Biochemist: This site on fly mitochondrial glutaredoxin-2 mixes charged side chains, exposed backbone and small nonpolar patches. How does a 78-residue minibinder cover such a surface without stranding polar groups?

The target is MGSVVSQLPKASIVDMSSPQAVFVQNTLKQHKVVIFSKSSCPYCSMAKDQFKKLNVPYHVVELDQRNDCSDIQNVLGEMTGARTVPRCFIDGTFIGGGTDVKKMYETGALQKYFN

The starting binder is NPPPPGSPEYYRQRRQLLRRLQRYLRYLRRRLRRLYRRMLRQFAAGEPDLELHEHIFEVQDQIEYTKQKIRRVERQLN

A model of the two together, with the target as the first chain:
Amino acid sequence: MGSVVSQLPKASIVDMSSPQAVFVQNTLKQHKVVIFSKSSCPYCSMAKDQFKKLNVPYHVVELDQRNDCSDIQNVLGEMTGARTVPRCFIDGTFIGGGTDVKKMYETGALQKYFN
Amino acid sequence: NPPPPGSPEYYRQRRQLLRRLQRYLRYLRRRLRRLYRRMLRQFAAGEPDLELHEHIFEVQDQIEYTKQKIRRVERQLN
């Protein structure tokens, strides 16, 4: 997704001032670790397990339990380059999907965010 | 100061956006093809890779999302 994505115009499909965009941004400000998730997704469980093993708090937004699931996924698509779950954030920064978080744990990189 | 819908400037900007989105879609399709070739090599080696599987799924979704954007811009031009 790297450099080619950064050179393209932002699509006008997603209103970044919408209530859903505001909700995402506020959630990221309120919690150190945020996982946008769907309740039965194996990659979402994989991401949660890493933070659980570190015994650190993590905030979960279960999109499949919300009326505005699609709208939030579109916001996340604009922010991260994909609408899929999980979308994992630390300190307001997108850090990846489930396997990215697991690899960060395995290499010790994830632990560095917590002392 | 976006141009008013229906103006010549509006249609010029929409056509420019369409070309950029089409270029991005070609990029994503090439990337997906490279990821599929990598997956086939890993499968032939008996080393399935969940990271690669998750990334392929993400690129497939981005392709569908980009196609939605293209369809919307095409409707605005017609």
């Amino acid at each position: 997704m790297g450099s080619v994505v950064s050179q393209l115009p932002k699509a006008s499909i997603v209103d970044m001032s919408s209530p859903q965009a505001v909700f995402v941004q506020n959630t990221l400000k309120q919690h150190k670790v945020v996982i946008f998730s769907k309740s039965s997704c194996p990659y979402c469980s994989m991401a949660k397990d890493q933070f659980k093993k570190l015994n650190v708090p993590y905030h979960v937004v279960e999109l499949d339990q919300r009326n505005d699931c699609s709208d939030i996924q579109n916001v996340l698509g604009e922010m991260t380059g994909a609408r899929t779950v999980p979308r994992c954030f630390i300190d307001g920064t997108f850090i990846g999907g489930g396997t990215d978080v697991k690899k960060m744990y395995e290499t010790g990189a994830l632990q560095k965010y917590f002392n | 100061n976006p141009p008013p819908p229906g103006s010549p400037e509006y249609y010029r900007q929409r056509r420019q956006l369409l070309r950029r989105l089409q270029r991005y879609l070609r990029y994503l399709r090439r990337r997906l093809r490279r990821l599929y070739r990598r997956m086939l090599r890993q499968f032939a080696a008996g080393e399935p890779d969940l990271e690669l599987h998750e990334h392929i799924f993400e690129v497939q979704d981005q392709i569908e999302y980009t196609k939605q954007k293209i369809r919307r811009v095409e409707r605005q031009l017609n």

Structural biologist: Mostly with its second helix, while the first lies against the target's N-terminal loop. Every structure and binding effect here is computed rather than measured.

Biochemist: Each step swaps binder residues in the running best. What's the likely effect of L17→A, Y24→F and E54→I?

Structural biologist: Likely a loss in binding, so the start stays. In helix 1, L17 and Y24 originally touch target P9 and L8. In helix 2, E54 hydrogen-bonds to the backbone of target G98 and T99, which isoleucine's side chain cannot do. That may be the cause, but the swaps come together and the variant has no reliable placement.

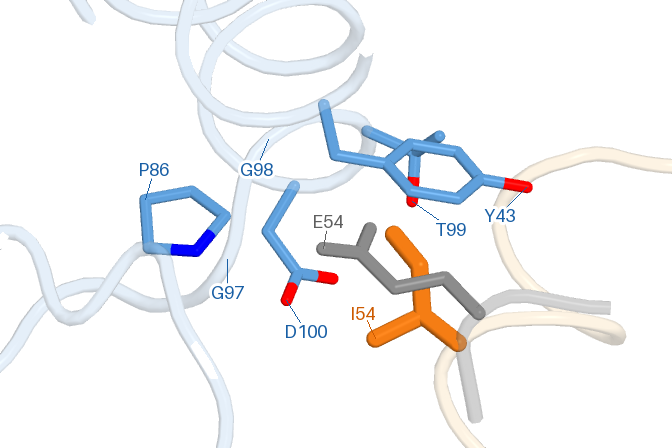
E54→I laid onto the earlier pose near target Y43, G98 and T99, with the old side chain gray, the new orange and the target blue. Dashes in these pictures mark polar contacts in a single prediction; the text counts only contacts that most of the models share.

Biochemist: Is complex formation favoured or disfavoured by L50→W, E58→I and R72→H, all in helix 2?

Structural biologist: Favoured, in the prediction, and this becomes the running best. Where leucine only grazes the target, tryptophan's broad ring lies against P42, Y43 and M46, with a backbone hydrogen bond to Y43. I58 gives up a salt bridge to target R87, but escapes the like charge of D100 and meets T84. H72 keeps the contact with target I13. No swap can claim the gain alone.

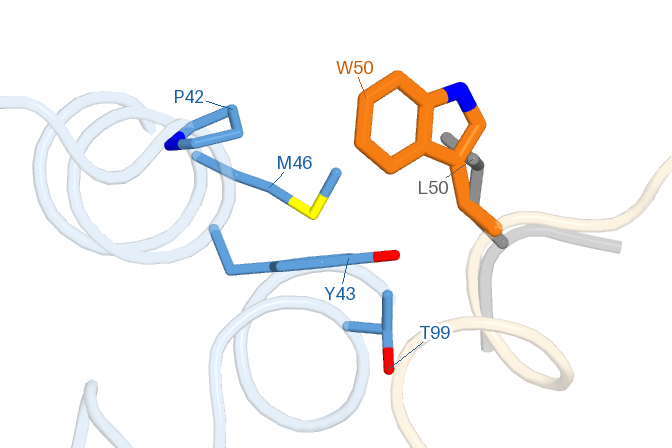
L50→W beside target P42, Y43 and M46.

Biochemist: Tighter, looser or the same with L17→V, L21→A and R23→Y, in helix 1?

Structural biologist: Predicted looser, so we discard them. V17 still meets target A11, and position 23 has no lasting contact either way. Alanine at 21 hardly reaches target P9, which binder R20 also leaves. Thinner coverage of that proline plausibly contributes.

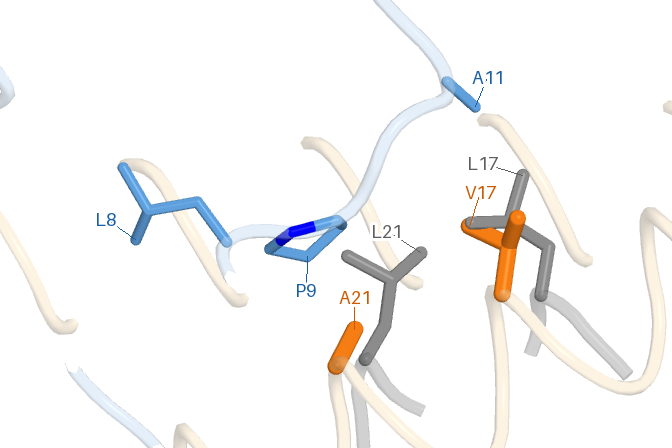
L17→V and L21→A near target L8, P9 and A11.

Biochemist: I only have budget for improved binding. Do Y27→L, E51→F and I58→V qualify?

Structural biologist: They don't; predicted binding is flat. L27 loses target V5, F51 replaces a salt bridge to target K103 with packing against T99 and K103, and V58 keeps target T84. Binder W50 also loses touch with P42. Gains and losses may cancel, and the running best stands.

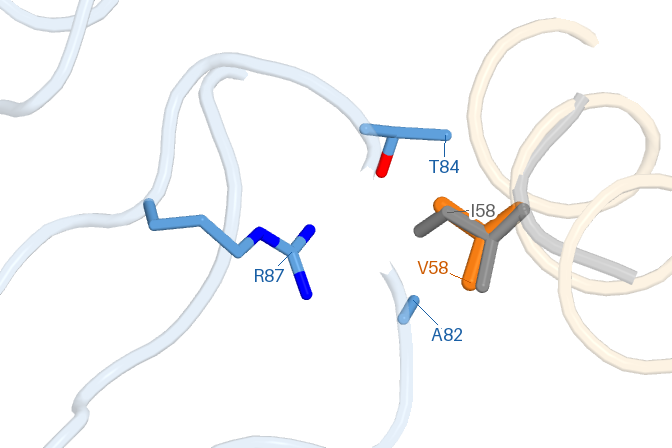
I58→V near target A82, T84 and R87.

Biochemist: What should I expect from H53→M, in helix 2?

Structural biologist: Likely a gain in binding, and we keep it. Both side chains merely brush target Y43, so the contacts don't explain the change.

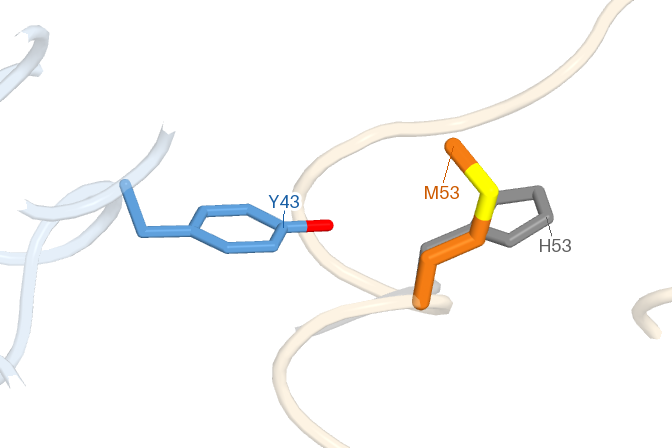
H53→M beside target Y43.

Biochemist: Do Y27→I, E54→F and T66→D favour the complex?

Structural biologist: They are predicted to disfavour it strongly and are dropped. No dependable pose emerges. Beforehand, Y27 meets target V5 and S6, and T66 skims target L8. Phenylalanine cannot reproduce E54's side-chain hydrogen bonds at target G98 and T99, making it a suspect, though not an isolated one.

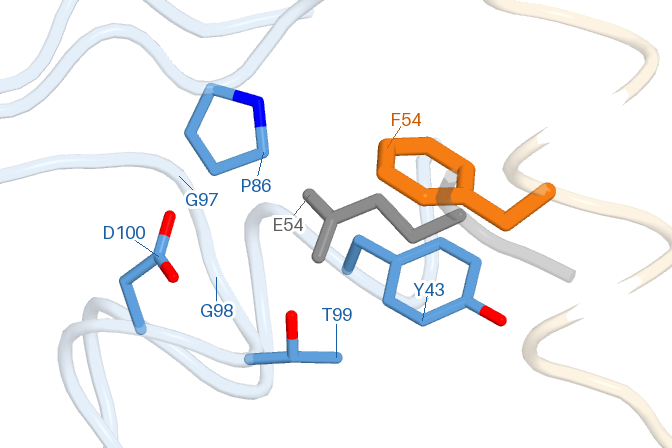
E54→F near target Y43, G98 and T99.

Biochemist: Your verdict on D61→L, midway along helix 2?

Structural biologist: Far looser, by prediction, so aspartate stays. D61 forms a salt bridge with target R83, hydrogen-bonds to its backbone and nestles against T84. Leucine is similar in shape but offers neither charge nor an acceptor, which probably explains why this variant finds no settled position.

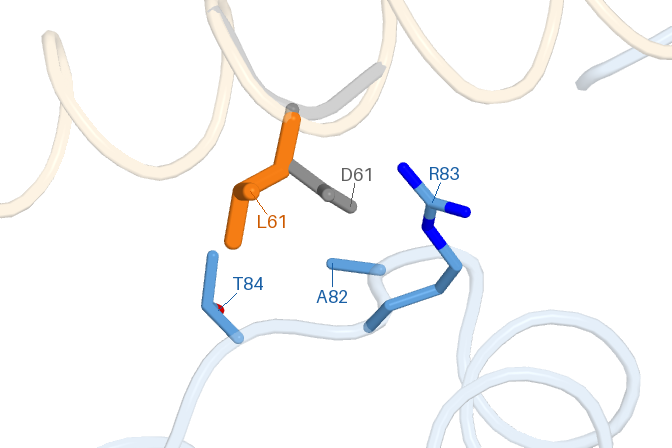
D61→L laid onto the earlier pose near target A82, R83 and T84.

Biochemist: Do W50→V, D61→H and H72→I earn a place in the budget?

Structural biologist: They don't; predicted binding falls steeply, and the placement is uncertain. Valine is small for the patch around target Y43, histidine lacks the negative charge that pairs with target R83, and H72's contact with target I13 is also at stake. The blame can't be divided.

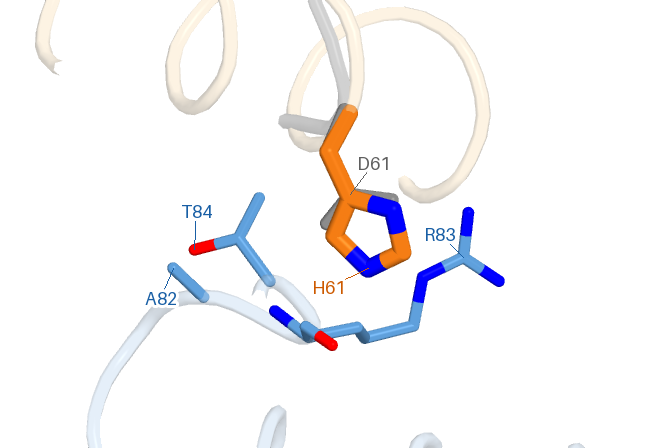
D61→H laid onto the earlier pose near target A82, R83 and T84.

Biochemist: What's the likely effect of W50→N, F57→R and K69→E, along helix 2?

Structural biologist: Likely a large loss, so none is kept. Asparagine removes the broad ring at 50, and arginine puts charge where F57 rests on target T84. K69 lies against target L8, A11 and I13 and pairs with E78, which a glutamate could repel. With no trustworthy pose, these remain inferences.

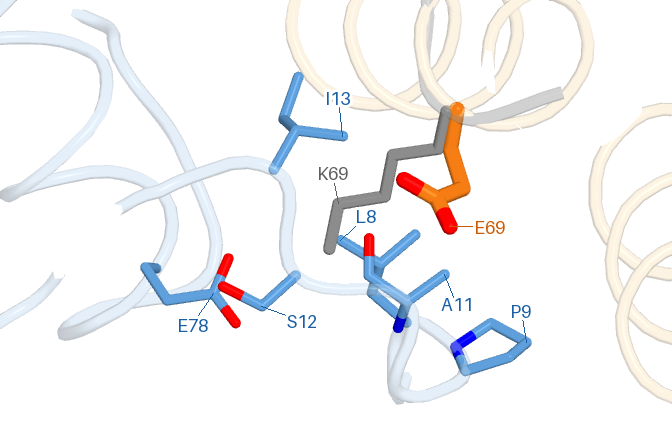
K69→E laid onto the earlier pose near target L8, A11, I13 and E78.

Biochemist: Is the complex favoured by L40→Y, in helix 1?

Structural biologist: Predicted formation is essentially unaffected, and leucine stays. Neither side chain holds a contact with the target, although binder F57 shifts from target T84 to Y43.

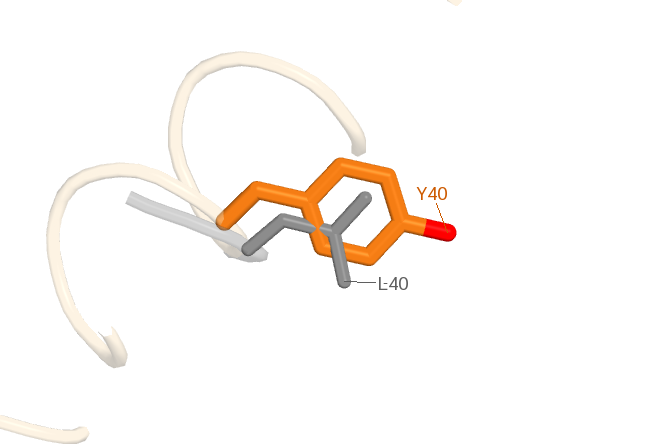
L40→Y, with no target residue close enough to draw.

Biochemist: Tighter, looser or the same with Y65→M, in helix 2?

Structural biologist: Predicted tighter, giving a new running best. Tyrosine touches target L8, I13 and R83 and hydrogen-bonds to E78. Methionine gives up that bond and settles against G77, G81, A82 and R83. A flexible nonpolar chain may fit better over these glycines, which leave the backbone exposed.

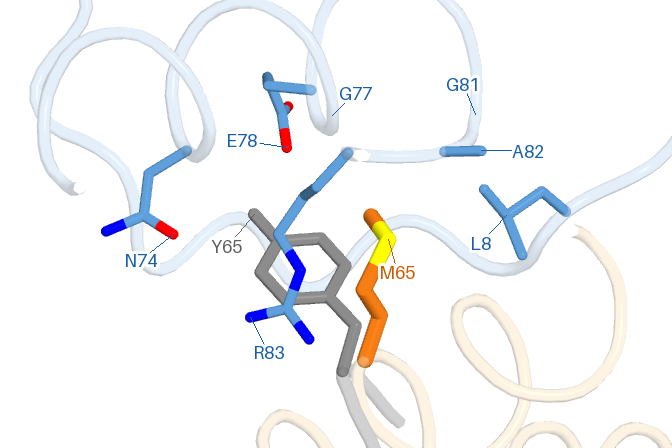
Y65→M near target G77, E78, G81, A82 and R83.

Biochemist: Does Y24→F alone qualify for the budget?

Structural biologist: It doesn't; computed binding is about level, so tyrosine stays. The ring still covers target L8 and P9 and now also meets Q7. The hydroxyl seems dispensable.

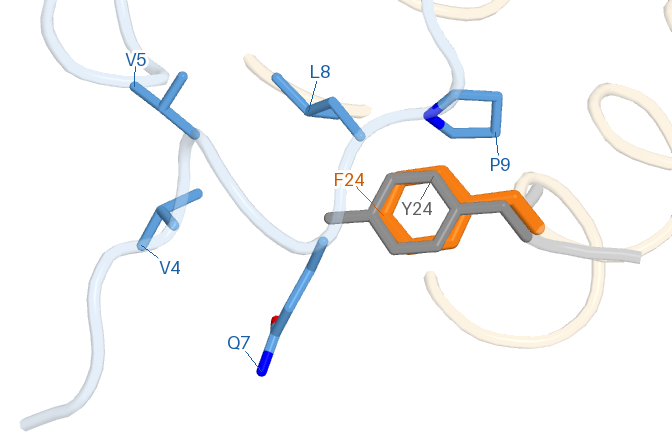
Y24→F near target Q7, L8 and P9.

Biochemist: What do you expect of E54→R?

Structural biologist: Likely a large loss, with no credible pose, so glutamate stays. Its carboxylate can accept hydrogen bonds from the backbone of target G98 and T99 and from the threonine hydroxyl. Arginine is longer, positive and a donor. A need for an acceptor would also fit the variants carrying isoleucine and phenylalanine here.

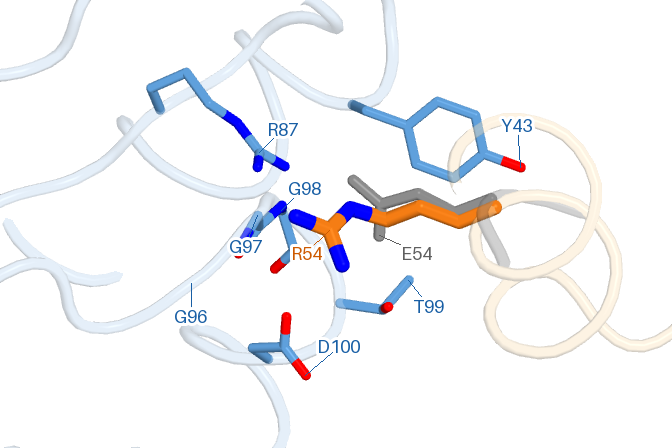
E54→R laid onto the earlier pose near target G98, T99 and D100.

Biochemist: Is formation favoured or disfavoured by Q60→R, in helix 2?

Structural biologist: Neither, in the prediction, and we don't carry it forward. Neither residue engages the target consistently, so the added charge apparently finds no partner.

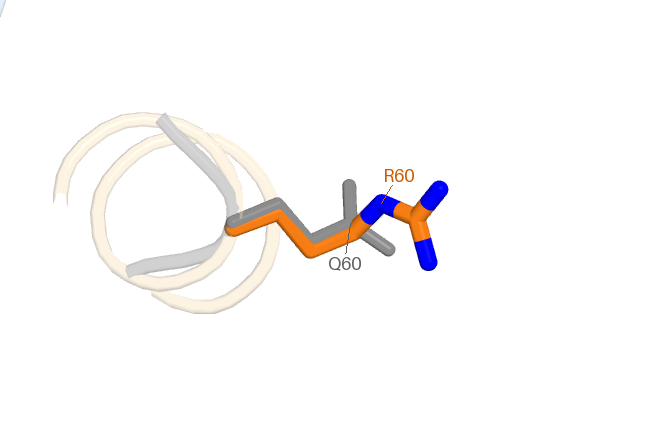
Q60→R, with no target residue close enough to draw.

Biochemist: And the verdict on M53→W?

Structural biologist: Predicted far looser, so methionine remains. It only brushes target Y43, yet the tryptophan variant cannot be placed with confidence. Perhaps the bulky ring crowds a space that admits histidine or methionine, but the contacts don't establish that.

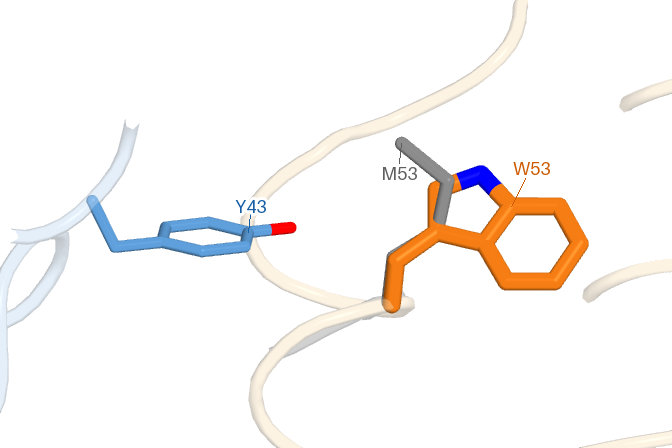
M53→W laid onto the earlier pose beside target Y43.

Biochemist: Are Y24→F, L52→V and F57→L together worth the budget?

Structural biologist: They are; predicted binding goes up, and we keep them all. F24 retains target L8 and P9, while position 52 in helix 2 stays off the interface. L57 only skims target Y43 and T84, where phenylalanine leans on Y43. Binder K69 gains a hydrogen bond to the backbone of target P9. Y24→F alone changes little, which points to the other swaps or the combination, but the contacts give no clear reason.

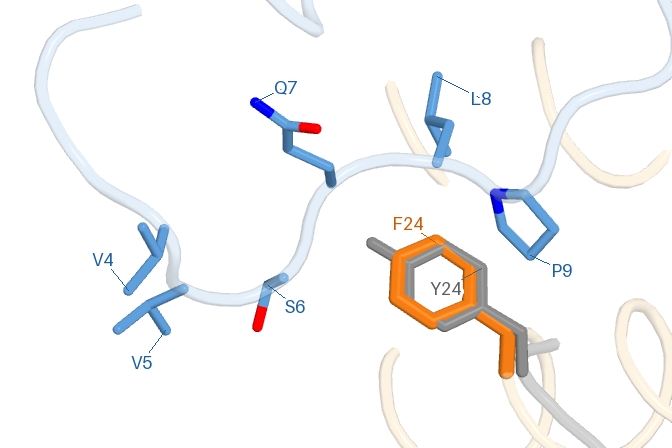
Y24→F near target Q7, L8 and P9.

Biochemist: Which design is best overall?

Structural biologist: That last one, carrying Y24→F, L50→W, L52→V, H53→M, F57→L, E58→I, Y65→M and R72→H. It has a confident modelled interface and is predicted to bind far better than the start.

Its sequence is NPPPPGSPEYYRQRRQLLRRLQRFLRYLRRRLRRLYRRMLRQFAAGEPDWEVMEHILIVQDQIEMTKQKIRHVERQLN

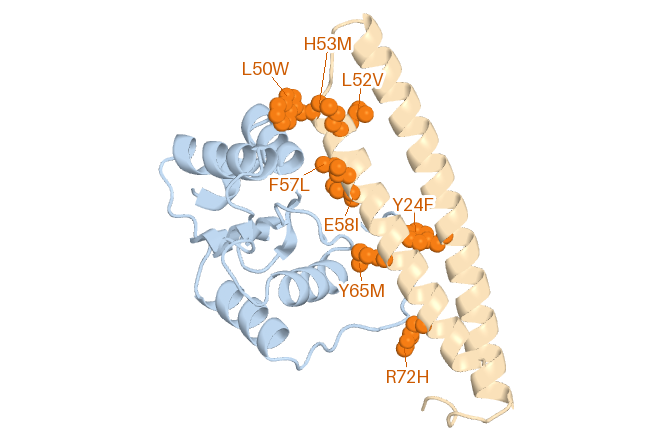
The final complex, with the target pale blue, the binder pale orange and side chains that differ from the start as orange spheres.

Biochemist: So what does this target want from a binder?

Structural biologist: The predictions favour two acidic anchors on helix 2: E54 for the backbone of target G98 and T99, and D61 for target R83. Around them they favour nonpolar contact, with methionine at 65 over target G77 and G81. Tryptophan at 50 against target Y43 and a branched side chain at 58 against T84 belong too, though their separate contributions are unresolved. Methionine also suits 53, for unclear reasons.

At the target's N-terminal loop, the predictions support keeping binder L17, L21, an aromatic ring at 24 and K69, on evidence mostly from combined swaps. They argue against replacing either acidic anchor or putting tryptophan at 53, and suggest caution about shrinking 21 or 50 or reversing the charge at 69.